The target was MraZ, a transcriptional regulator from Chlorobium luteolum. Its binding site was a largely helical surface, with hydrophobic patches bordered by charged side chains.

Target sequence: MAGFIGKEKHAVDEKGRLMIPARFRRKFPETSGSLASKKEPASLYVMKSPDSSLELYLPDVWEEMARTISALSDFHPDERLLKTLMYESLEMVELDRQGRIPLSREFLDHAGITRDVVIIGADTKMIVWEPGRLSEVLEGSSGRFAALAGRYF

Starting minibinder, 66 residues: SMKEKLKKMTASELVELAAEMARDLVAIEIEKRGGLGAVTPEEIREMYDKFLWEFFFERLNIIYNN

Modelled complex:
């Protein structure tokens, strides 16, 4: 299974394409791997994270998360909102022959990316940050979520 | 563990947990801004919706990606 570990600095090109690091691509399952040029191209799901990063999921990982999302009710206002937000923030992209994915203007704007990125392996996913935003997060507190976590568990 | 507790919850229970956390954080943010007189109803709704989304998404990540 994929175990994305590491941090790399990269850049999007003038067409908005981002090279997926080779060491991460080596962790892709065989069905998305070495024979993709003769079969279906390797794919990733790209998600606009609430924290203003982009998250990249292999399809099988996303499909497991999707089961929980699909179980939400269309009749409960909060559940309907969350279902809409989850699917609206998501796009499937294909890697080209050089291992690049296209990022639309909408996704780049969400993350504040003009050129430079930092790609972080986070075990089952990869996370793409604009370097300045990443620095701000690392310099700030551990976040509102962490501050509340002990109250609920 | 937190992951084990979350994995046993239904989707609706995860949303209700996120909603409870969102309401608590909204209350904290209102106080930081100077109380109810410092915010509009629209700002409160926007804060709640944003926090609901953030907390729900973080819980999914703990279950599936942590």

The binder's third helix made most of the contacts, laying aromatic side chains against target Pro50, Leu82, Met86 and Phe145, while its first two helices reached target Tyr152 and Phe153. All structures were computed, so every effect on binding is a prediction rather than a measurement. Each mutant was built on, and compared with, the best design so far, the incumbent.

## Mutant 1: L52F/E54Y

L52F/E54Y made the modelled interaction much weaker. In binder helix 3, Phe52 kept leucine's contacts with target Asp78 and Leu82 and added Leu81, while Tyr54 gave up glutamate's salt bridge to target Arg144. Either the lost charge pair or the added bulk could have been responsible.

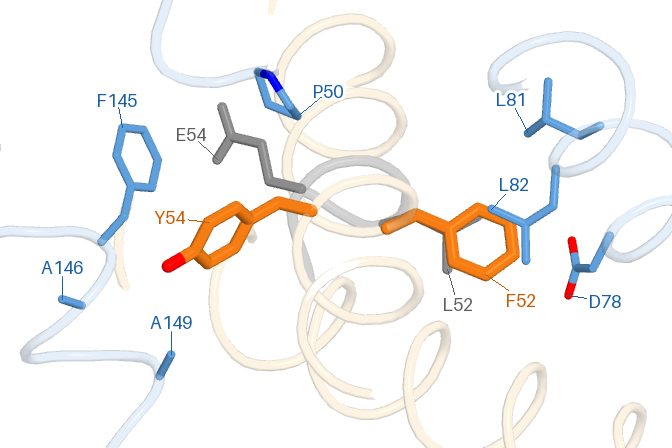
L52F/E54Y near target Pro50, Asp78 and Leu82, with old side chains gray, new ones orange and target residues blue. Throughout, dashed lines are the polar contacts of just the one model drawn; a bond that most other predictions lack is treated as absent in the text.

## Mutant 2: S12R/D24M

With S12R/D24M, predicted binding hardly changed. These helix 2 positions lost their hydrogen bonds to target Glu79 and Tyr152, and binder Met24 settled against target Phe153. Neither bond seemed indispensable, but the incumbent stayed.

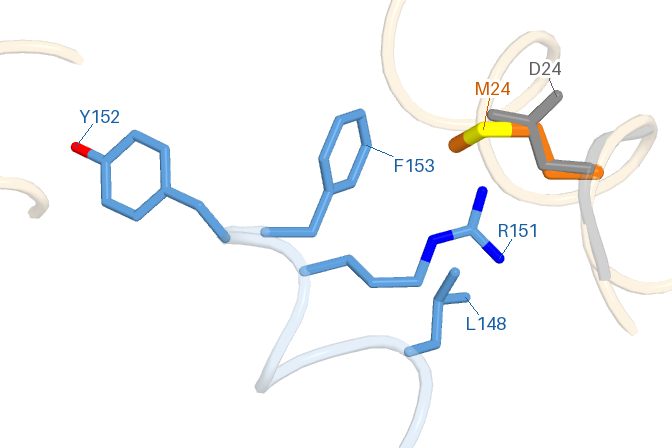
D24M beside target Tyr152 and Phe153.

## Mutant 3: M21Y/L52R

The modelled interface deteriorated sharply with M21Y/L52R. Binder Met21 had rested on target Tyr152, and binder Leu52 on target Asp78 and Leu82. Burying a charge or crowding in a ring may have hurt, but the mutant could not be placed reliably enough to tell.

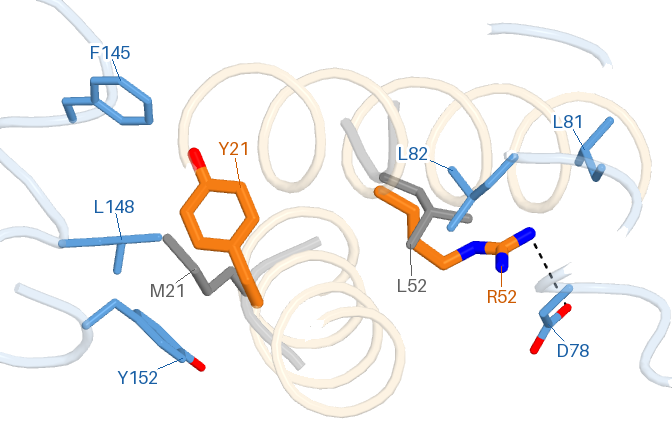
M21Y/L52R with target Asp78, Leu82 and Tyr152.

## Mutant 4: W53F

W53F left the modelled interaction about as strong, and was not adopted. The smaller ring in helix 3 lost target Met47 but still covered Pro50, Leu82, Leu85 and Met86, suggesting that this hydrophobic patch did not need all of tryptophan's bulk.

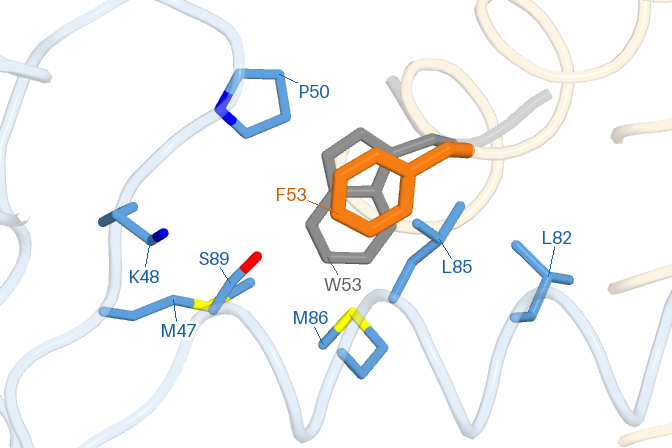
W53F among target Met47, Pro50, Leu82 and Met86.

## Mutant 5: D24I/Y64N

D24I/Y64N was predicted to diminish binding greatly. Binder Ile24 exchanged a hydrogen bond to target Tyr152 for nonpolar contact. At the end of binder helix 3, Asn64 still met target Glu64 and Met65, but lacked tyrosine's ring and its hydrogen bond to target Thr68. The two effects could not be separated.

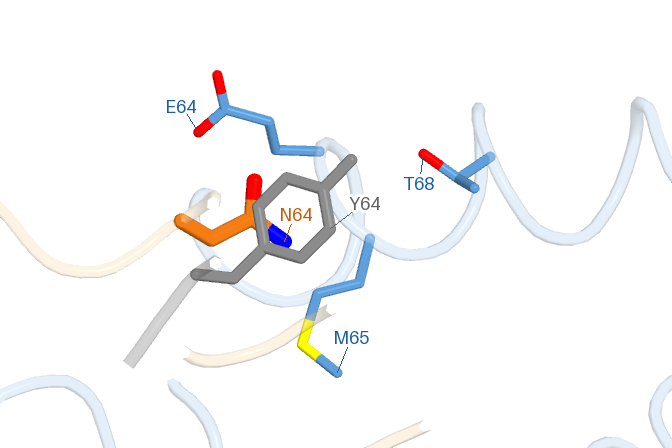
Y64N beside target Glu64, Met65 and Thr68.

## Mutant 6: L25M

L25M strengthened the modelled interaction and became the incumbent. In helix 2, leucine had touched target Arg144 and Leu148; methionine touched Phe145 and Leu148, and binder Phe51 also reached target Phe145. A flexible, unbranched chain may have fitted more easily against this target helix.

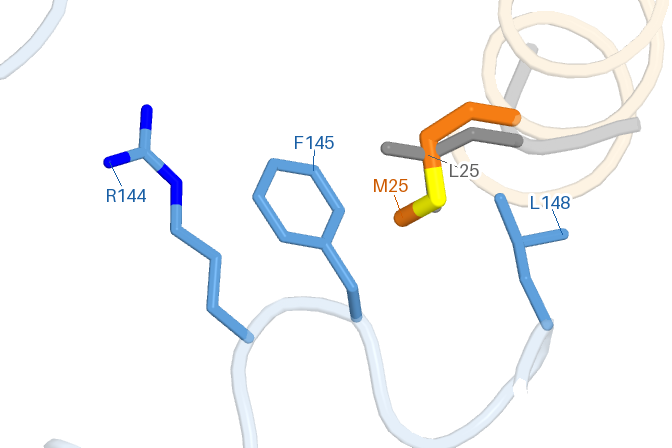
L25M with target Arg144, Phe145 and Leu148.

## Mutant 7: K50F/W53F

The modelled interface improved slightly with K50F/W53F, and both mutations were carried forward. Binder Lys50 had sat near the similarly charged target Arg144, whereas its replacement grazed target Pro50 and Arg151. Binder Phe53 added target Met47 and Met86. Since W53F alone had been neutral earlier, relief of charge repulsion was a plausible explanation.

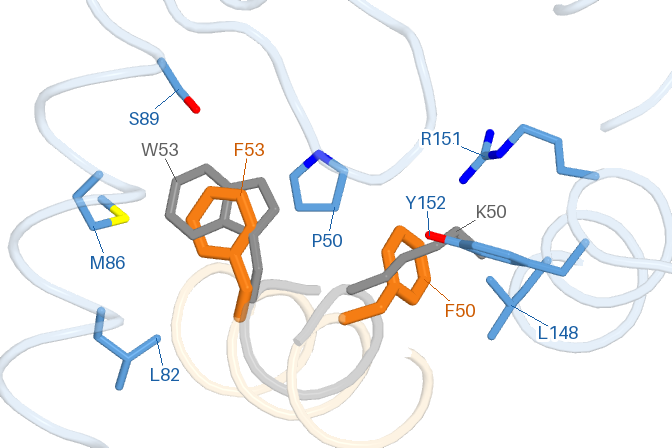
K50F/W53F near target Pro50, Met86 and Arg151.

## Mutant 8: M25Q/F50Y

M25Q/F50Y made no appreciable difference to predicted binding. Binder Met25 had no stable contact in this incumbent, and glutamine only brushed target Leu148. Binder Tyr50 hydrogen-bonded to the backbone of target Pro50, perhaps merely replacing a bond to water.

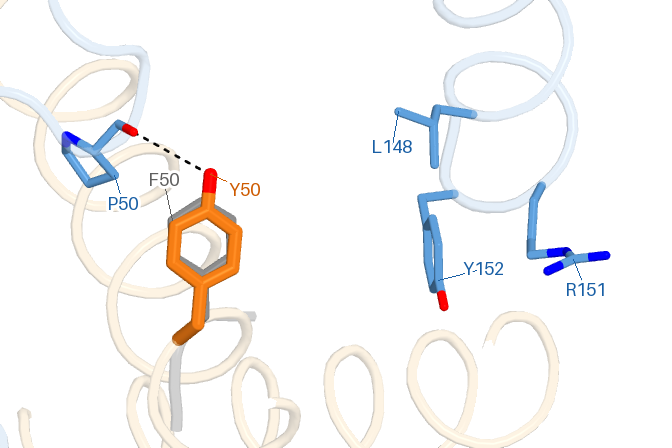
F50Y beside target Pro50 and Arg151.

## Mutant 9: A11H

The modelled interaction got weaker with A11H. In helix 2, alanine had nestled against target Thr68 and Ala71; histidine contacted Ala71 and Leu72 and hydrogen-bonded to the Ala71 backbone. Meanwhile, binder Asn65 lost target Lys125, hinting that the larger residue disturbed the fit elsewhere.

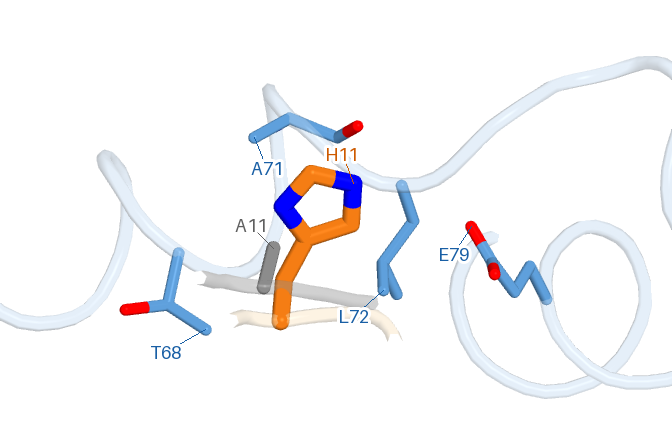
A11H with target Thr68, Ala71 and Leu72.

## Mutant 10: F50V/F53S

F50V/F53S caused the modelled interface to deteriorate severely, leaving no dependable binding pose. Both mutations removed rings from helix 3. Binder Phe53 had been far more engaged than Phe50, making its replacement by small, polar serine the likelier cause.

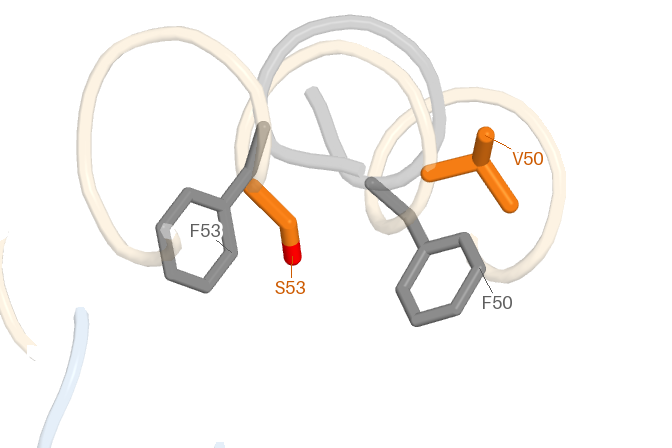
F50V/F53S, with the old binder laid onto the new pose and no target residue near enough to draw.

## Mutant 11: F53Y

Predicted binding held steady with F53Y. Tyrosine lost target Met47 but kept the rest of the hydrophobic patch, and formed hydrogen bonds to target Ser89 and the Lys48 backbone. The site apparently accommodated a hydroxyl without rewarding it, so phenylalanine stayed.

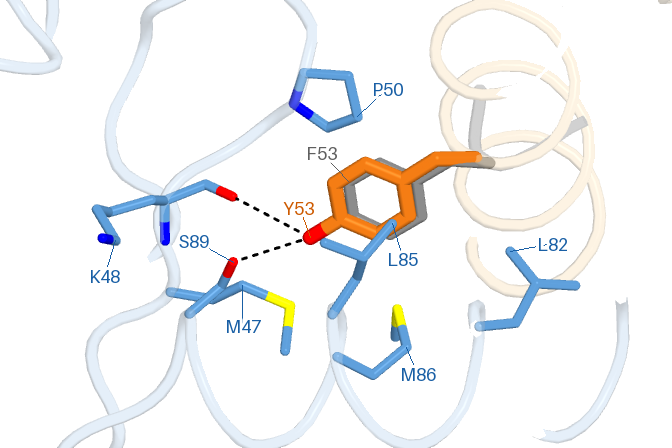
F53Y among target Lys48, Leu85 and Ser89.

## Mutant 12: K32G/E58S

K32G/E58S was predicted to diminish binding. Neither original residue had a persistent target contact, and binder Ser58 only skimmed target Phe153, so the contacts explained little. Glycine may have destabilized helix 2, as it often does in helices.

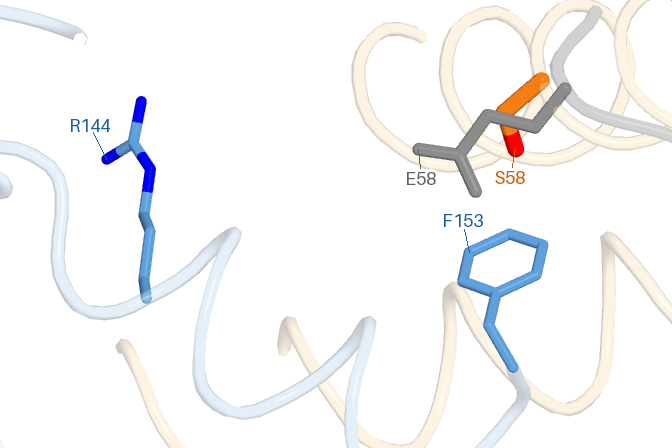
E58S near target Arg144 and Phe153.

## Mutant 13: E58S/N65Q

With E58S/N65Q, the modelled interaction became far weaker. Asn65, in the binder's terminal loop, had hydrogen-bonded to target Thr124 and leaned on Tyr57 and Lys125; the longer glutamine made only glancing contact. The binder shifted, and its Phe57 lost target Ser49, Pro50 and Glu55. Asparagine's exact reach probably mattered, though E58S may have contributed.

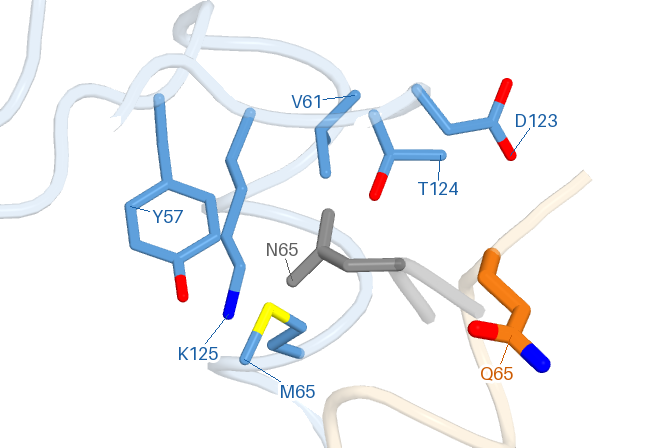
N65Q beside target Tyr57, Thr124 and Lys125.

## Mutant 14: Y64H

Y64H neither improved nor worsened the modelled interface noticeably. Histidine stayed against target Glu64 and Met65 without tyrosine's hydrogen bonds to Thr68 and the Glu64 backbone. Read alongside mutant 5, this suggested that a ring mattered more here than those bonds.

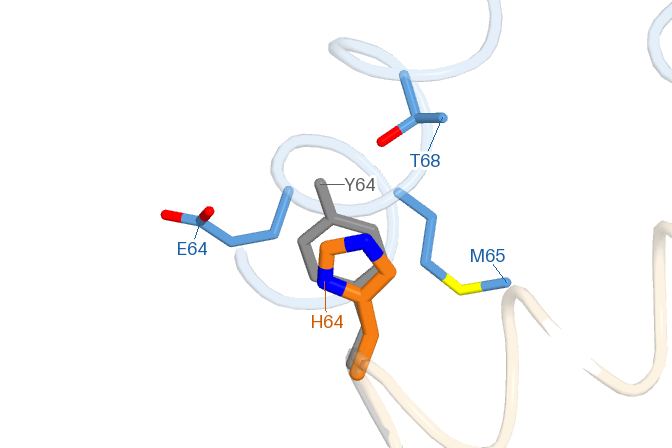
Y64H with target Glu64, Met65 and Thr68.

## Mutant 15: R33I/R45N

R33I/R45N weakened the modelled interaction. Binder Ile33, in helix 2, gained contact with target Phe153, but binder Asn45, in helix 3, lost arginine's salt bridge to target Asp78. That loss may have outweighed the new packing.

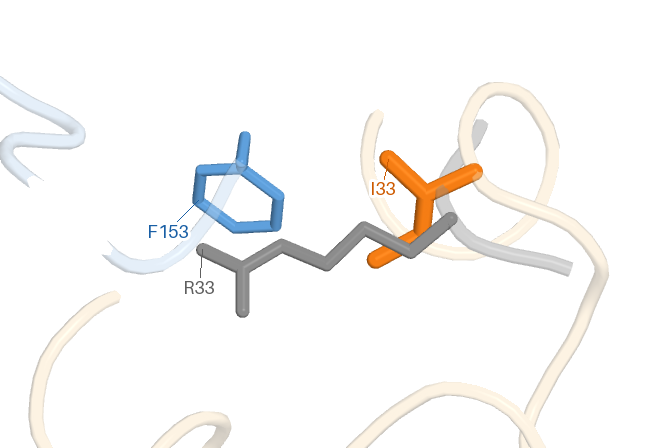
R33I beside target Phe153.

## Mutant 16: F53M

The modelled interface deteriorated badly with F53M. Methionine retained target Pro50, Leu82 and Leu85 but lost Met47 and Met86. The pose moved, and binder Phe57 parted from target Ser49 and Glu55. Hydrophobicity alone seemed insufficient, since every residue tolerated here had been aromatic.

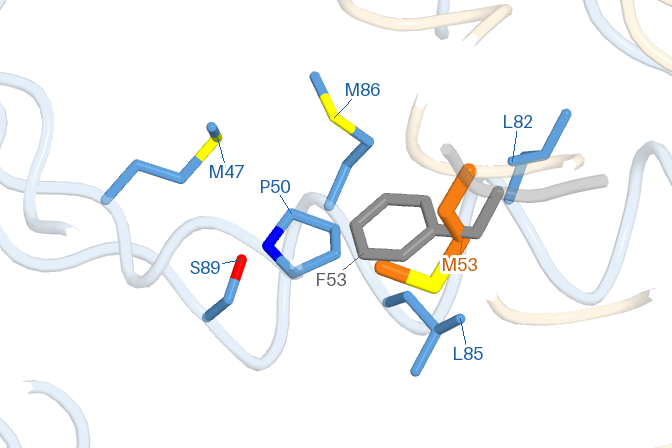
F53M among target Met47, Pro50, Leu82 and Met86.

## Mutant 17: E46S/R59L

E46S/R59L was predicted to boost binding and became the incumbent. In helix 3, position 46 had no lasting target contact before or after, while Leu59 replaced an unengaged arginine and met target Phe145. The binder shifted, bringing its Met2 onto target Phe145 and its Leu6 onto target Phe153. Better nonpolar coverage of these rings was a likely reason, although neither mutation was tested alone.

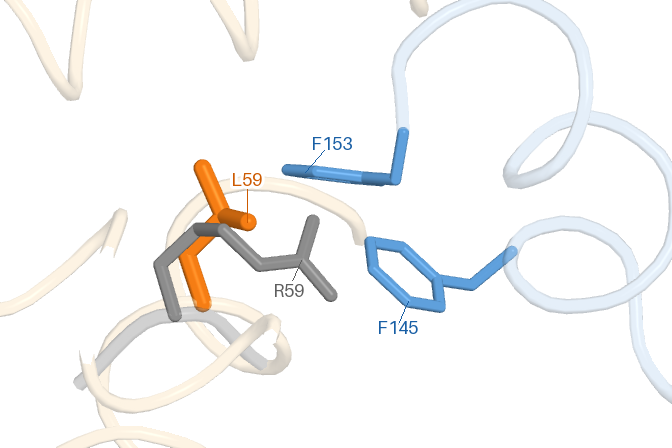
R59L with target Phe145 and Phe153.

## Mutant 18: M25Q

M25Q left predicted binding essentially unchanged, and methionine stayed. Glutamine kept contact with target Arg144 but lost Leu148. This fitted the idea that a flexible, unbranched shape counted for more here than hydrophobicity.

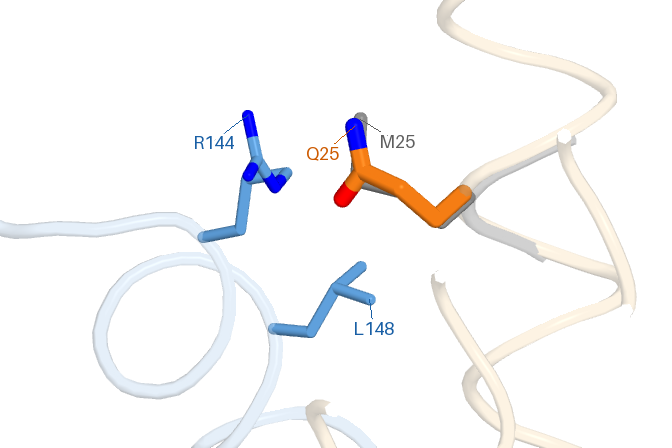
M25Q beside target Arg144 and Leu148.

## Mutant 19: L17Y/Y48K

The modelled interaction got weaker with L17Y/Y48K. Binder Tyr17, in helix 2, kept target Tyr152 and Phe153 and added a hydrogen bond to the former's backbone. Binder Lys48, in helix 3, formed a salt bridge to target Asp78, which may not have compensated for tyrosine's packing and hydrogen bond there.

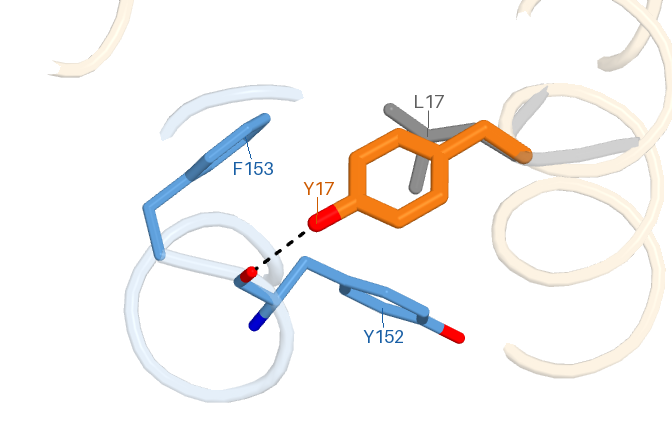
L17Y against target Tyr152 and Phe153.

## The resulting design

The best design was mutant 17, which carried L25M/E46S/K50F/W53F/R59L. Its modelled interaction was far stronger than that of the starting design, and its interface was predicted with confidence.

Final sequence: SMKEKLKKMTASELVELAAEMARDMVAIEIEKRGGLGAVTPEEIRSMYDFFLFEFFFELLNIIYNN

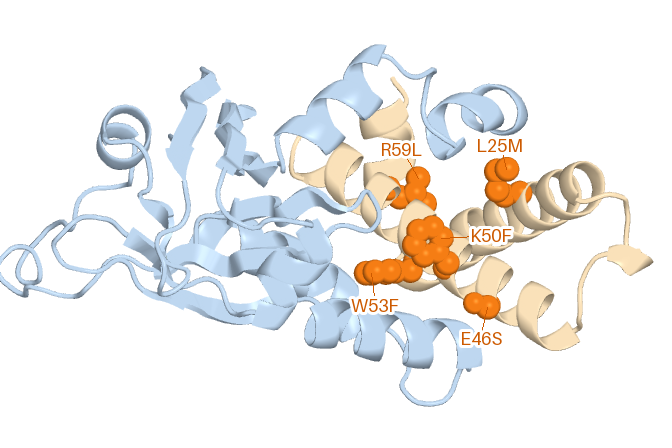
The whole final complex, with the target pale blue, the binder pale orange and the side chains that differ from the start as orange spheres.

## What this target wants

The predictions favored an aromatic residue at binder position 53, facing target Pro50, Leu82, Leu85 and Met86 and flanked by binder Leu52, Phe56 and Phe57. Around target Arg144, Phe145 and Leu148, they favored a flexible, unbranched residue at binder position 25 and, on evidence from paired mutations, leucine at 59 and an uncharged residue at 50.

At the binder's edges, they favored small Ala11 and probably a ring at 64. Paired mutations also argued for keeping binder Arg45 and Tyr48 near target Asp78, binder Glu54 near target Arg144, and binder Asn65 near target Thr124.

The changes to avoid were a non-aromatic residue at binder position 53 and, less certainly, bulk or charge at 52 and glycine within helix 2. An added hydrogen bond was not in itself enough to boost predicted binding.